How does an antibody grip a surface where greasy side chains and charges lie side by side? It must cover the nonpolar atoms without stranding the charged ones, which give up water only at a cost. Our example is a winged helix-turn-helix transcriptional regulator from Bacillota, and the site consists of helices and their adjoining loops. The binder is an antibody Fv. All structures and effects on binding here come from computation, and none has been measured.

Target sequence: MHLAEDAASSIHSQPGGIYSVGDIAVDVDRHEVTLAGKRVELTPKEFELLLAFVKNPGKVLTRDFLLDTIWGYDFYGDTRVVDVHVSHLRDKIEEDPVSPRYLKTVRGVGYKLECA

Starting binder: VH: EVKLQESGPGLVAPSQSLSITCTVSGFSDNLPPVNWVRQPPGKGLEWLGMIFAFGETAYNSALKSRLSISKDNSKSQVFLKMNSLQTDDTARYYCARGDQPTPPLAMHYWGQGTSVTVSS VL: DIELTQSPASLAVSLGQRATISCRASKSVDSSYASKMFWYQQKPGQPPKLLIYLASKRASGVPDRFWGSGSGTDFTLNIHPVEEEDAATYYCQHAFQAPETFGAGTKLEIK

The predicted pose of the binder on its target:
């Protein structure tokens, strides 16, 4: 199964490469995101957020962790900016944002990206 | 096993530039920023700057006109450049970063540092 | 820039006694949910070692005889009971805003 090796390589690919989870593919060098082969337009922060998740498939990333790594010193203590961007990202990558297939809420903790 | 390793020139003449490489390996993710910190012989620690996961940087206010921090994610390397060196830039230079469960801004892991002497 | 003032600059403490090290920030280092204050131990010839993060939480492998406290502008590191291996220089550091800064350090000697 050549696809399994490509999928595993994309999950474990080096920084600056191509990362994928299910139908989502993120090409870091080209700043491109596709969903089932079709381009998805993301804002810079949405792209960074999705990239953080596809580099860490299945791992729960806390709101504080995401705030401190993606927004840094610009958003001291306001984790609601993370929730807003997750909502915007879901609108673009989920068929049904209220019942997400990929970007799931872990109540009281944060978010994770996985293919169910 | 996690590791940070600094590599630098050792001896540099005054007015020249310093380039140091931090090689980062063994971590489960590269989201925490990488910091640069120096320590002159017998003196305290001085934060130089940092580079965030996606390339944004922050610098020591007194040194920022001479500093540049960059990275090459494909090689897991972070670079410090400092221009117009003076003898008081003689120090041990460290790179450092955090890792969960500690906050990403904590400097939980440090390299052993590389010694830089600025002398004729 | 936030200036961190450590006191004392040095102290000598008998084995088994308490060492208390102070760090005062020129501005509050509290975010809405954490004090962005950290403590490091440095022994000669070694890189610094993280002891305390977010003012009061011990890093992995740090004995519970080390503890931090404080908020806002006033922070302390306590060591009790002091052991021979604790002879080192201790630094506070904030990560509340850029630039991050370190205190000048406190040298602990065992007498």
């Amino acid at each position: 199964m050549h696809l399994a090796e490509d999928a595993a390589s994309s999950i474990h690919s080096q920084p600056g490469g191509i990362y994928s989870v299910g139908d989502i593919a993120v090409d870091v060098d080209r700043h491109e995101v596709t969903l089932a082969g079709k381009r998805v337009e993301l804002t810079p922060k949405e792209f960074e957020l999705l990239l953080a998740f596809v580099k860490n498939p299945g791992k729960v990333l806390t709101r504080d962790f995401l705030l401190d790594t993606i927004w840094g010193y610009d958003f001291y203590g306001d984790t609601r900016v993370v929730d807003v961007h997750v909502s915007h990202l879901r609108d673009k990558i989920e068929e049904d944002p209220v019942s997400p297939r990929y970007l799931k809420t872990v109540r009281g903790v944060g978010y994770k990206l996985e293919c169910a | 096993e996690v590791k940070l390793q600094e590599s630098g020139p050792g001896l540099v003449a005054p007015s020249q530039s310093l380039s140091i490489t931090c090689t980062v390996s063994g971590f489960s993710d590269n989201l925490p920023p990488v910091n640069w910190v120096r320590q002159p012989p017998g003196k305290g620690l001085e934060w130089l700057g940092m580079i965030f996961a996606f390339g944004e940087t922050a610098y020591n206010s007194a040194l920022k006109s001479r500093l540049s921090i960059s990275k090459d994610n494909s090689k897991s390397q972070v670079f410090l450049k400092m221009n117009s060196l003076q003898t008081d830039d003689t120090a041990r230079y460290y790179c450092a970063r955090g890792d969960q469960p500690t906050p990403p801004l904590a400097m939980h892991y440090w390299g052993q540092g590389t010694s830089v002497t600025v002398s004729s | 820039d936030i200036e961190l003032t450590q006191s004392p600059a040095s102290l000598a403490v008998s084995l088994g006694q308490r060492a208390t090290i102070s760090c005062r920030a020129s501005k509050s280092v509290d975010s809405s949910y954490a004090s962005k204050m950290f403590w490091y131990q440095q022994k000669p010839g070694q890189p610094p070692k993280l002891l305390i993060y977010l003012a009061s939480k011990r890093a992995s492998g740090v004995p519970d005889r080390f503890w931090g406290s404080g908020s806002g502008t006033d922070f302390t590191l306590n060591i009790h009971p002091v052991e021979e291996e604790d002879a080192a220089t201790y630094y506070c550091q904030h990560a509340f805003q850029a630039p991050e800064t370190f205190g000048a350090g406190t040298k602990l000697e065992i007498k």

Numbering runs sequentially along each chain and follows no antibody scheme. Binder residues are labelled heavy or light, and unlabelled residues belong to the target.

At the outset, heavy Leu31, Pro32, Gln100 and Pro104 gather around the target's Phe65. Heavy Met50 and Phe52 meet Tyr73, as do light Ala98 and Glu100. Salt bridges join heavy Asp29 to Lys59 and light Lys36 to Asp68. Each round makes one or more swaps in the parent, the best design so far.

With heavy M50F, heavy F54Y and light A95E, the binder is predicted to hold the target less tightly. In the parent, Met50 of heavy CDR2 lies against Tyr73, heavy Phe54 covers Glu48 and Leu51, and light Ala95 grazes Tyr73. The variant has no reliable pose, so we cannot separate the effects of a new ring, a hydroxyl and a charge. The parent stays.

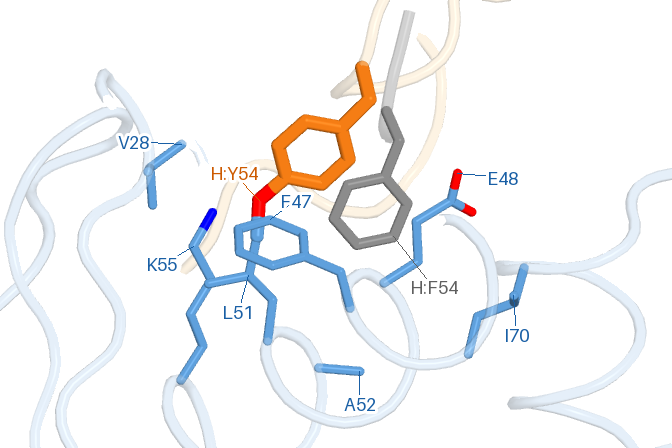
Heavy F54Y near the target's Glu48, Leu51 and Lys55, with the old side chain gray, the new one orange and target residues blue. These views use one predicted model apiece and draw its polar contacts as dashes; some don't hold up in repeat predictions, and the text doesn't count them.

The heavy F52L variant probably binds more strongly, according to the prediction. The phenylalanine in CDR2 touched Gly72 and Tyr73, while leucine keeps only Gly72. Heavy Glu56 gains a salt bridge to Lys45, although heavy Asp29 loses its bridge to Lys59 and light Ser32 stops packing on Gly77. A smaller nonpolar group may let the loop settle more comfortably. This becomes the parent.

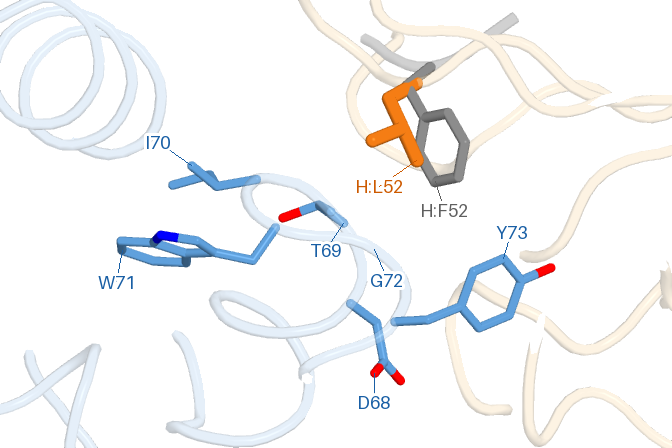
Heavy F52L beside the target's Trp71, Gly72 and Tyr73.

After heavy P104R and heavy L105V, modelled binding moves sharply downward. These CDR3 neighbours span the middle of the site, with the proline on Phe65, Asp68 and Thr69 and the leucine on Asp68 and Tyr73. No dependable pose emerges. Losing proline's rigidity or leucine's reach could be responsible, and both swaps are dropped.

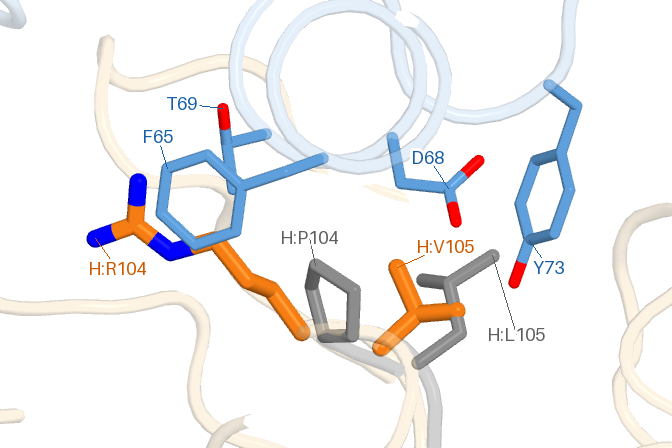
Heavy P104R and L105V laid onto the parent's pose, with the target's Phe65, Asp68, Thr69 and Tyr73.

Following light Y33K and light A95M, predicted affinity decreases greatly. The CDR1 tyrosine rested on Asp64 and hydrogen-bonded to Asp68, whereas the CDR3 alanine hardly reached Tyr73. Lysine might seem a natural partner for two aspartates, but it lacks the ring's flat surface, and methionine adds bulk. The variant cannot be placed with confidence, so the cause is open and the parent stands.

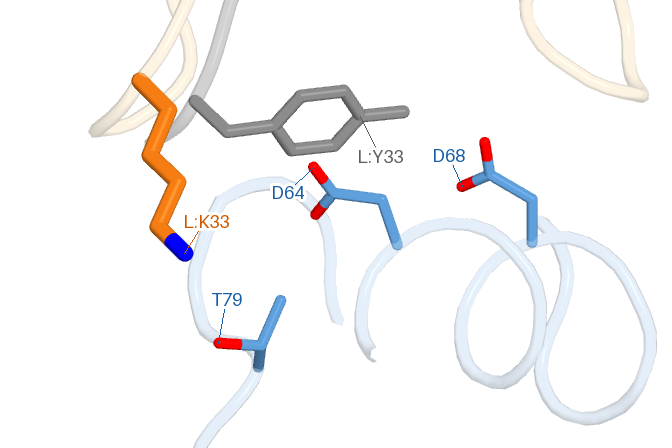
Light Y33K near the target's Asp64, Asp68 and Thr79.

As for heavy N30D, the binder is expected to bind much like the parent. The CDR1 asparagine had no consistent partner, and aspartate forms a salt bridge to Lys55. An exposed ion pair often only repays the cost of displacing water, which may be the case here. The swap is not kept.

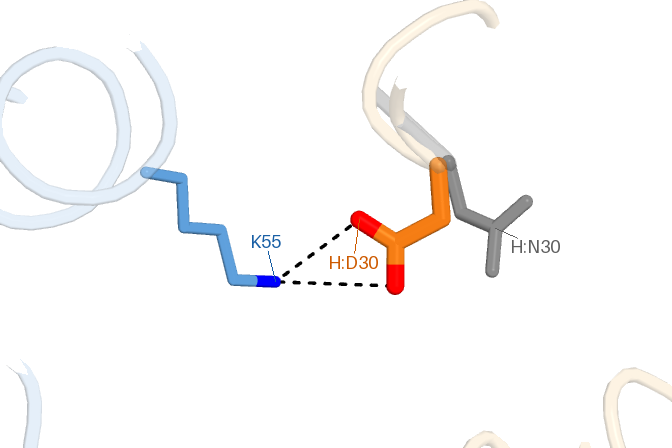
Heavy N30D with the target's Lys55.

With heavy L105M and light K36R, the modelled binder appears to grip more tightly. Methionine retains leucine's contacts with Asp68 and Tyr73, reaches Gly72, and hydrogen-bonds to Asp68 through its backbone. In light CDR1, lysine paired with Asp68 alone, but arginine's broad guanidinium bridges both Asp64 and Asp68. Heavy Gln100 also gains a hydrogen bond to the Val60 backbone. Either swap could supply the benefit, and both are carried forward.

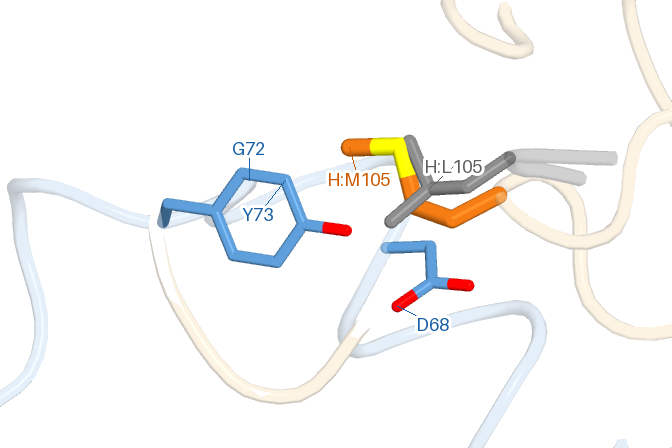
Heavy L105M against the target's Asp68, Gly72 and Tyr73.

The heavy L52Y variant is predicted to bind far less strongly. Leucine by now nestles against Trp71 and Gly72, and tyrosine yields no credible pose. Since leucine already outdid phenylalanine, we can infer that a ring fits awkwardly here and that a hydroxyl makes matters worse. Leucine stays.

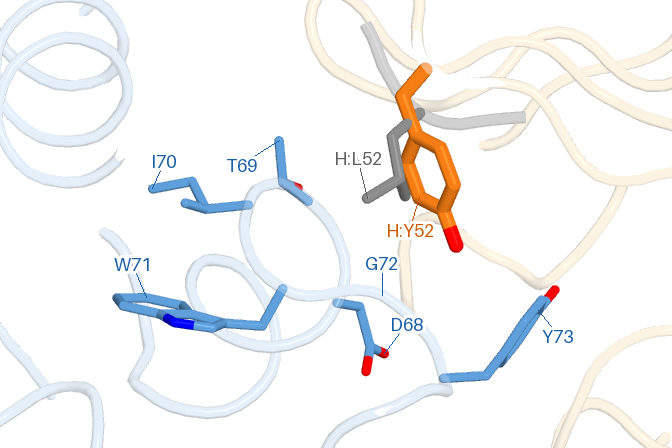
Heavy L52Y near the target's Thr69, Trp71 and Gly72.

Per the model, binding after heavy A53N, light L54S and light F96R moves upward. Heavy position 53 has no stable contact before or after. In light CDR2, serine only brushes Asp64, where leucine packed against it. In light CDR3, a phenylalanine that skimmed Tyr73 becomes an arginine that hydrogen-bonds to the Gly77 backbone. That bond may help, as may removing grease from beside an aspartate, but neither is tested alone. All three swaps enter the parent.

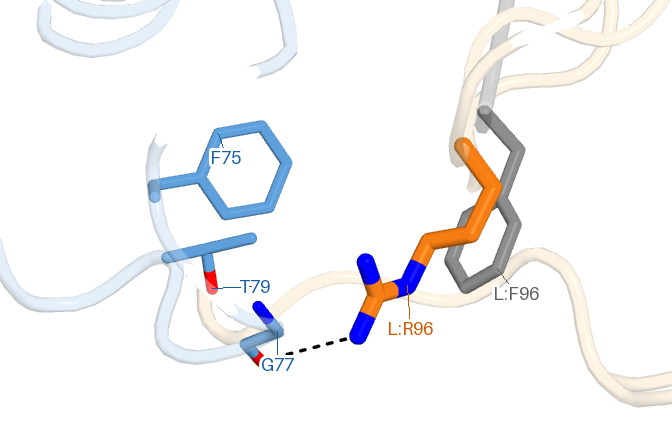
Light F96R with the target's Phe75, Gly77 and Thr79.

Computed affinity following heavy M50Y and heavy Q100V falls steeply. Heavy Met50 leaned on Tyr73. Heavy Gln100, in CDR3, hydrogen-bonded to the backbones of Val60 and Thr62 and to the Thr62 side chain, while packing on Leu61 and Phe65. Valine's side chain can make no such bonds, a plausible cause, though the tyrosine could also crowd the interface. There is no trustworthy pose to settle it, and the parent is retained.

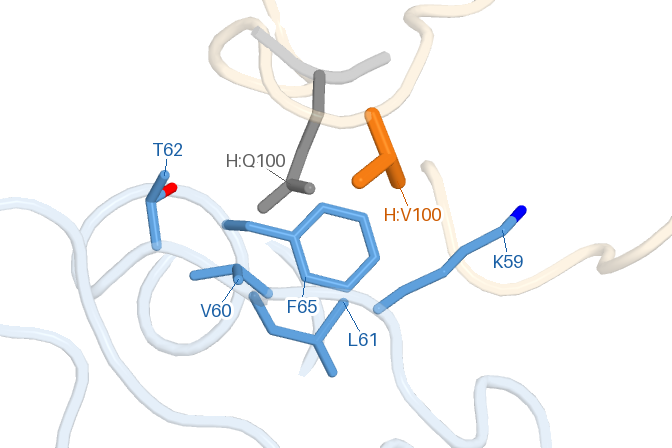
Heavy Q100V near the target's Val60, Leu61, Thr62 and Phe65.

In the case of heavy M50P and light S31N, the prediction is tighter binding. Proline gives up methionine's contact with Tyr73, and the light CDR1 asparagine sits on Thr79 just as serine did. Heavy Glu56 is no longer close to the like charge of Asp74, which may help, but the direct contacts do not explain the gain. This variant is the new parent.

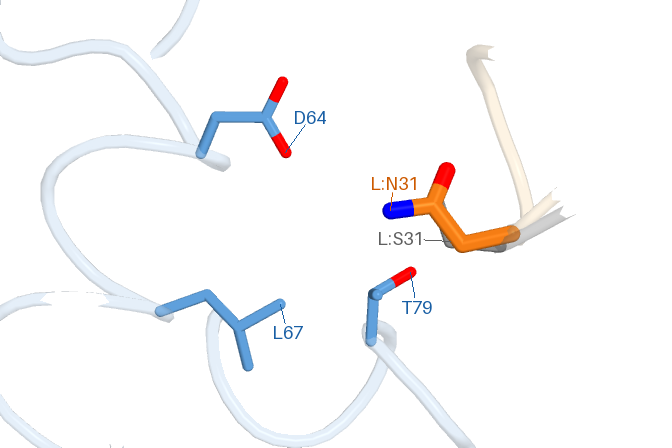
Light S31N near the target's Asp64, Leu67 and Thr79.

With heavy L52K, the binder appears in the model to bind much less tightly. Leucine packed on Thr69, Trp71 and Gly72, and lysine trades this for hydrogen bonds to the backbones of Asp68 and Trp71. Heavy Pro33 also leaves Asp68, and light Asn31 leaves Thr79. The new bonds probably cannot repay the lost packing and the partial burial of a charge. We keep the parent.

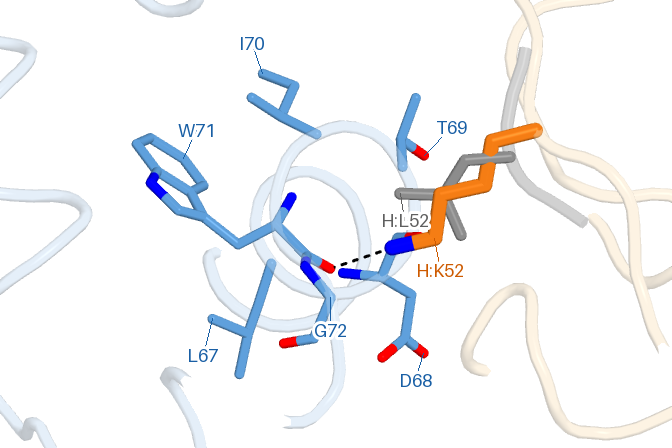
Heavy L52K among the target's Asp68, Thr69, Trp71 and Gly72.

The heavy P103R variant is expected to bind much more weakly. This CDR3 proline lies against Asp64, so arginine might look complementary, yet no convincing pose is found. Light Arg36 already pairs with that aspartate, and the proline may be needed to shape the loop. The swap is discarded.

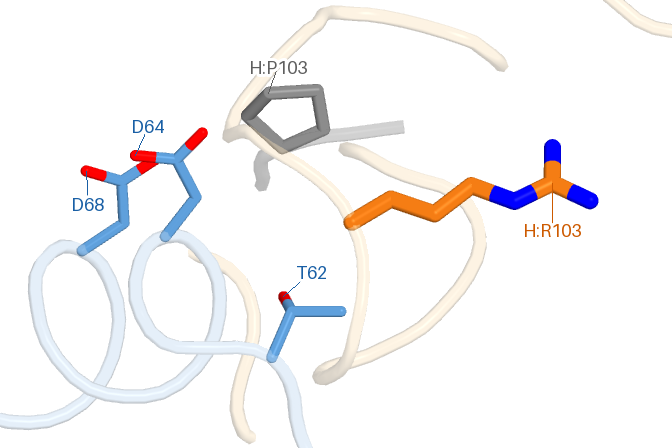
Heavy P103R laid onto the parent's pose, with the target's Thr62, Asp64 and Asp68.

After heavy D29Q and heavy P32L, modelled binding shifts far downward. In the parent's CDR1, the aspartate makes a salt bridge to Lys55 and a hydrogen bond to Asn56, and the proline rests on Phe65. Glutamine removes the charge and leucine frees the backbone. Either could explain why the pose becomes uncertain, and neither is kept.

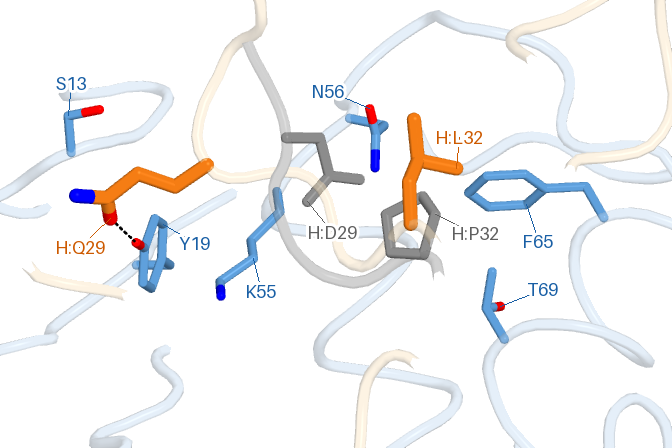
Heavy D29Q and P32L near the target's Lys55, Asn56 and Phe65.

Following light Y33F, predicted affinity decreases substantially. Tyrosine now packs on Arg63 and Thr79, while phenylalanine lies on Asp64 and Thr79. Light Asn31 loses Thr79, and heavy Phe54 gains Phe47. The hydroxyl may suit these polar surroundings, but it has no clear hydrogen bond in this parent, so the contacts leave the size of the loss unexplained. Tyrosine stays.

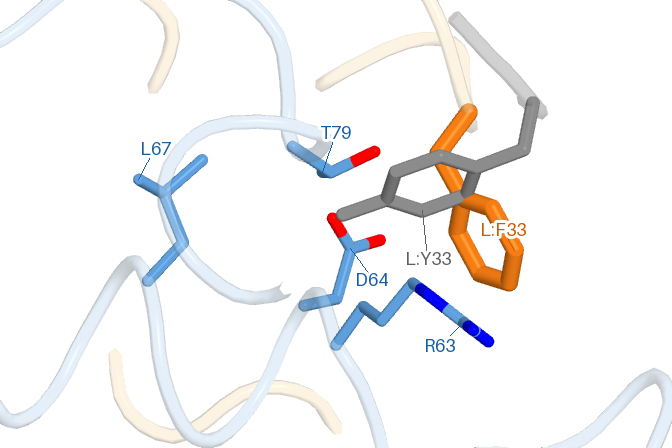
Light Y33F among the target's Arg63, Asp64, Leu67 and Thr79.

As for heavy L52H and heavy E56S, the binder is predicted to bind more loosely. Histidine keeps Thr69 and Gly72 and hydrogen-bonds to the Asp68 backbone, but loses leucine's contact with Trp71. Serine, which only skims Asp74, sheds both glutamate's bridge to Lys45 and its repulsion from Glu48. Heavy Gln100 also loses a bond to Thr62. The losses seem to outweigh the gains, and the parent remains.

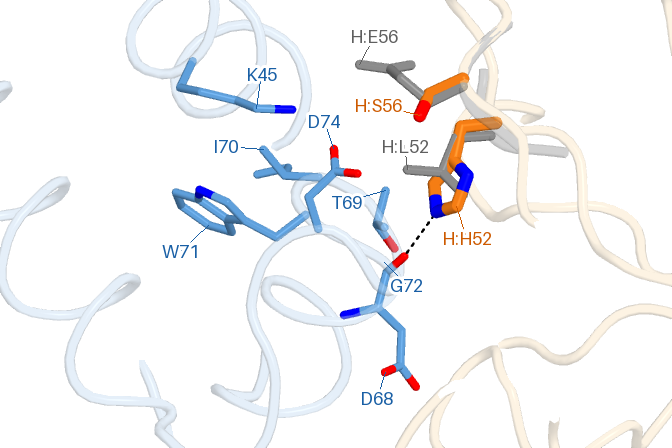
Heavy L52H and E56S with the target's Lys45, Asp68, Trp71, Gly72 and Asp74.

With light Y33H and light E100W, the computed binding is far weaker. Histidine keeps tyrosine's contact with Thr79 but not with Arg63. In CDR3, tryptophan packs on Gly72 and Tyr73 but forfeits glutamate's hydrogen bond to Tyr73. Heavy Leu52 loses Trp71 and heavy Met105 loses Tyr73, suggesting that the large indole displaces its neighbours, though the histidine may share the blame. Both are set aside.

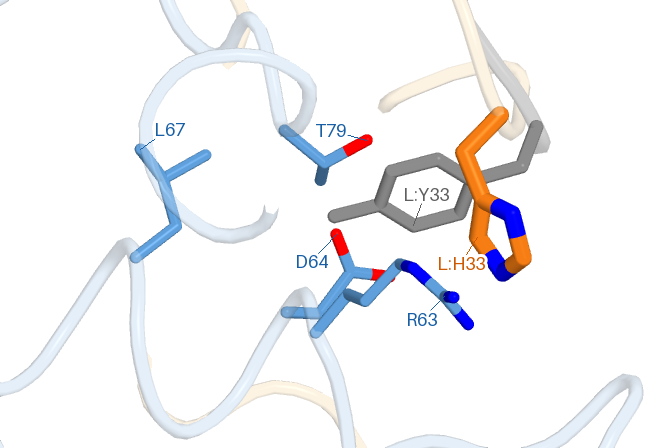
Light Y33H near the target's Arg63, Asp64, Leu67 and Thr79.

The heavy L31Q and heavy P32Y variant probably binds far less strongly, the model suggests. The CDR1 leucine covered Leu51, Ala52 and Lys55, and the proline covered Phe65. Neither replacement finds a lasting contact, and the binder shifts, breaking heavy Asp29 away from Asn56 and heavy Leu52 from Trp71. A polar amide and a bulky ring together seem ill suited to this largely nonpolar patch. The parent is unchanged.

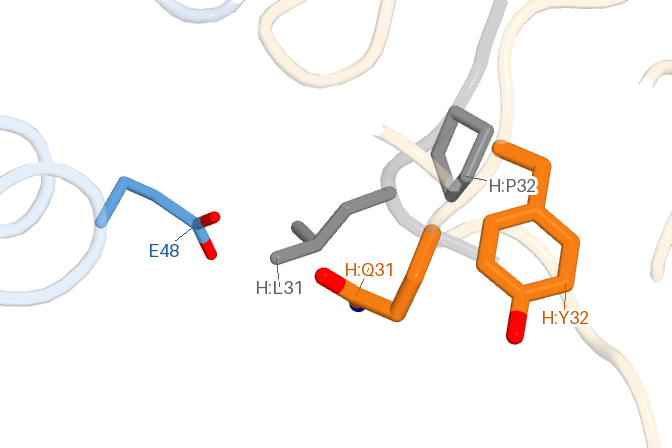
Heavy L31Q and P32Y with the target's Glu48, the parent laid onto the new pose.

The best design carries heavy M50P, F52L, A53N and L105M, with light S31N, K36R, L54S and F96R. It is predicted to bind far better than the start, with a confidently modelled interface, although light Arg96's bond to Gly77 is no longer evident.

Best design: VH: EVKLQESGPGLVAPSQSLSITCTVSGFSDNLPPVNWVRQPPGKGLEWLGPILNFGETAYNSALKSRLSISKDNSKSQVFLKMNSLQTDDTARYYCARGDQPTPPMAMHYWGQGTSVTVSS VL: DIELTQSPASLAVSLGQRATISCRASKSVDNSYASRMFWYQQKPGQPPKLLIYSASKRASGVPDRFWGSGSGTDFTLNIHPVEEEDAATYYCQHARQAPETFGAGTKLEIK

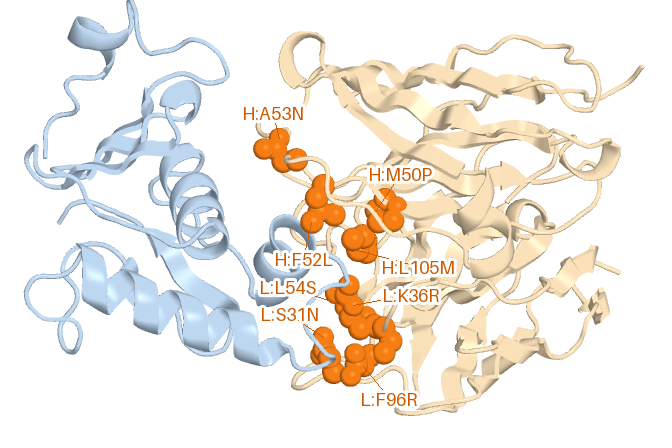
The whole final complex, with the target pale blue, the binder pale orange and side chains that differ from the start as orange spheres.

What does this target want? The predictions favor compact nonpolar groups along its helices: heavy Leu31 on Leu51 and Ala52, heavy Pro32 and Pro104 on Phe65, heavy Pro103 on Asp64, and heavy Met105 reaching Gly72 and Tyr73. The clearest single preferences are leucine at heavy 52, against Thr69, Trp71 and Gly72, and tyrosine at light 33, against Arg63 and Thr79.

The favored designs also give polar groups specific partners, though these were only tested in combination. Light Arg36 bridges Asp64 and Asp68, heavy Gln100 bonds to Val60 and Thr62, heavy Asp29 meets Lys55, and light Glu100 bonds to Tyr73. The predictions argue against rings or a positive charge at heavy 52 and against arginine at heavy 103, and more tentatively against rings at heavy 50 or replacing heavy Pro32 and Pro104. Here, a nearby opposite charge or an extra hydrogen bond is seldom reason enough to give up a side chain that already fits.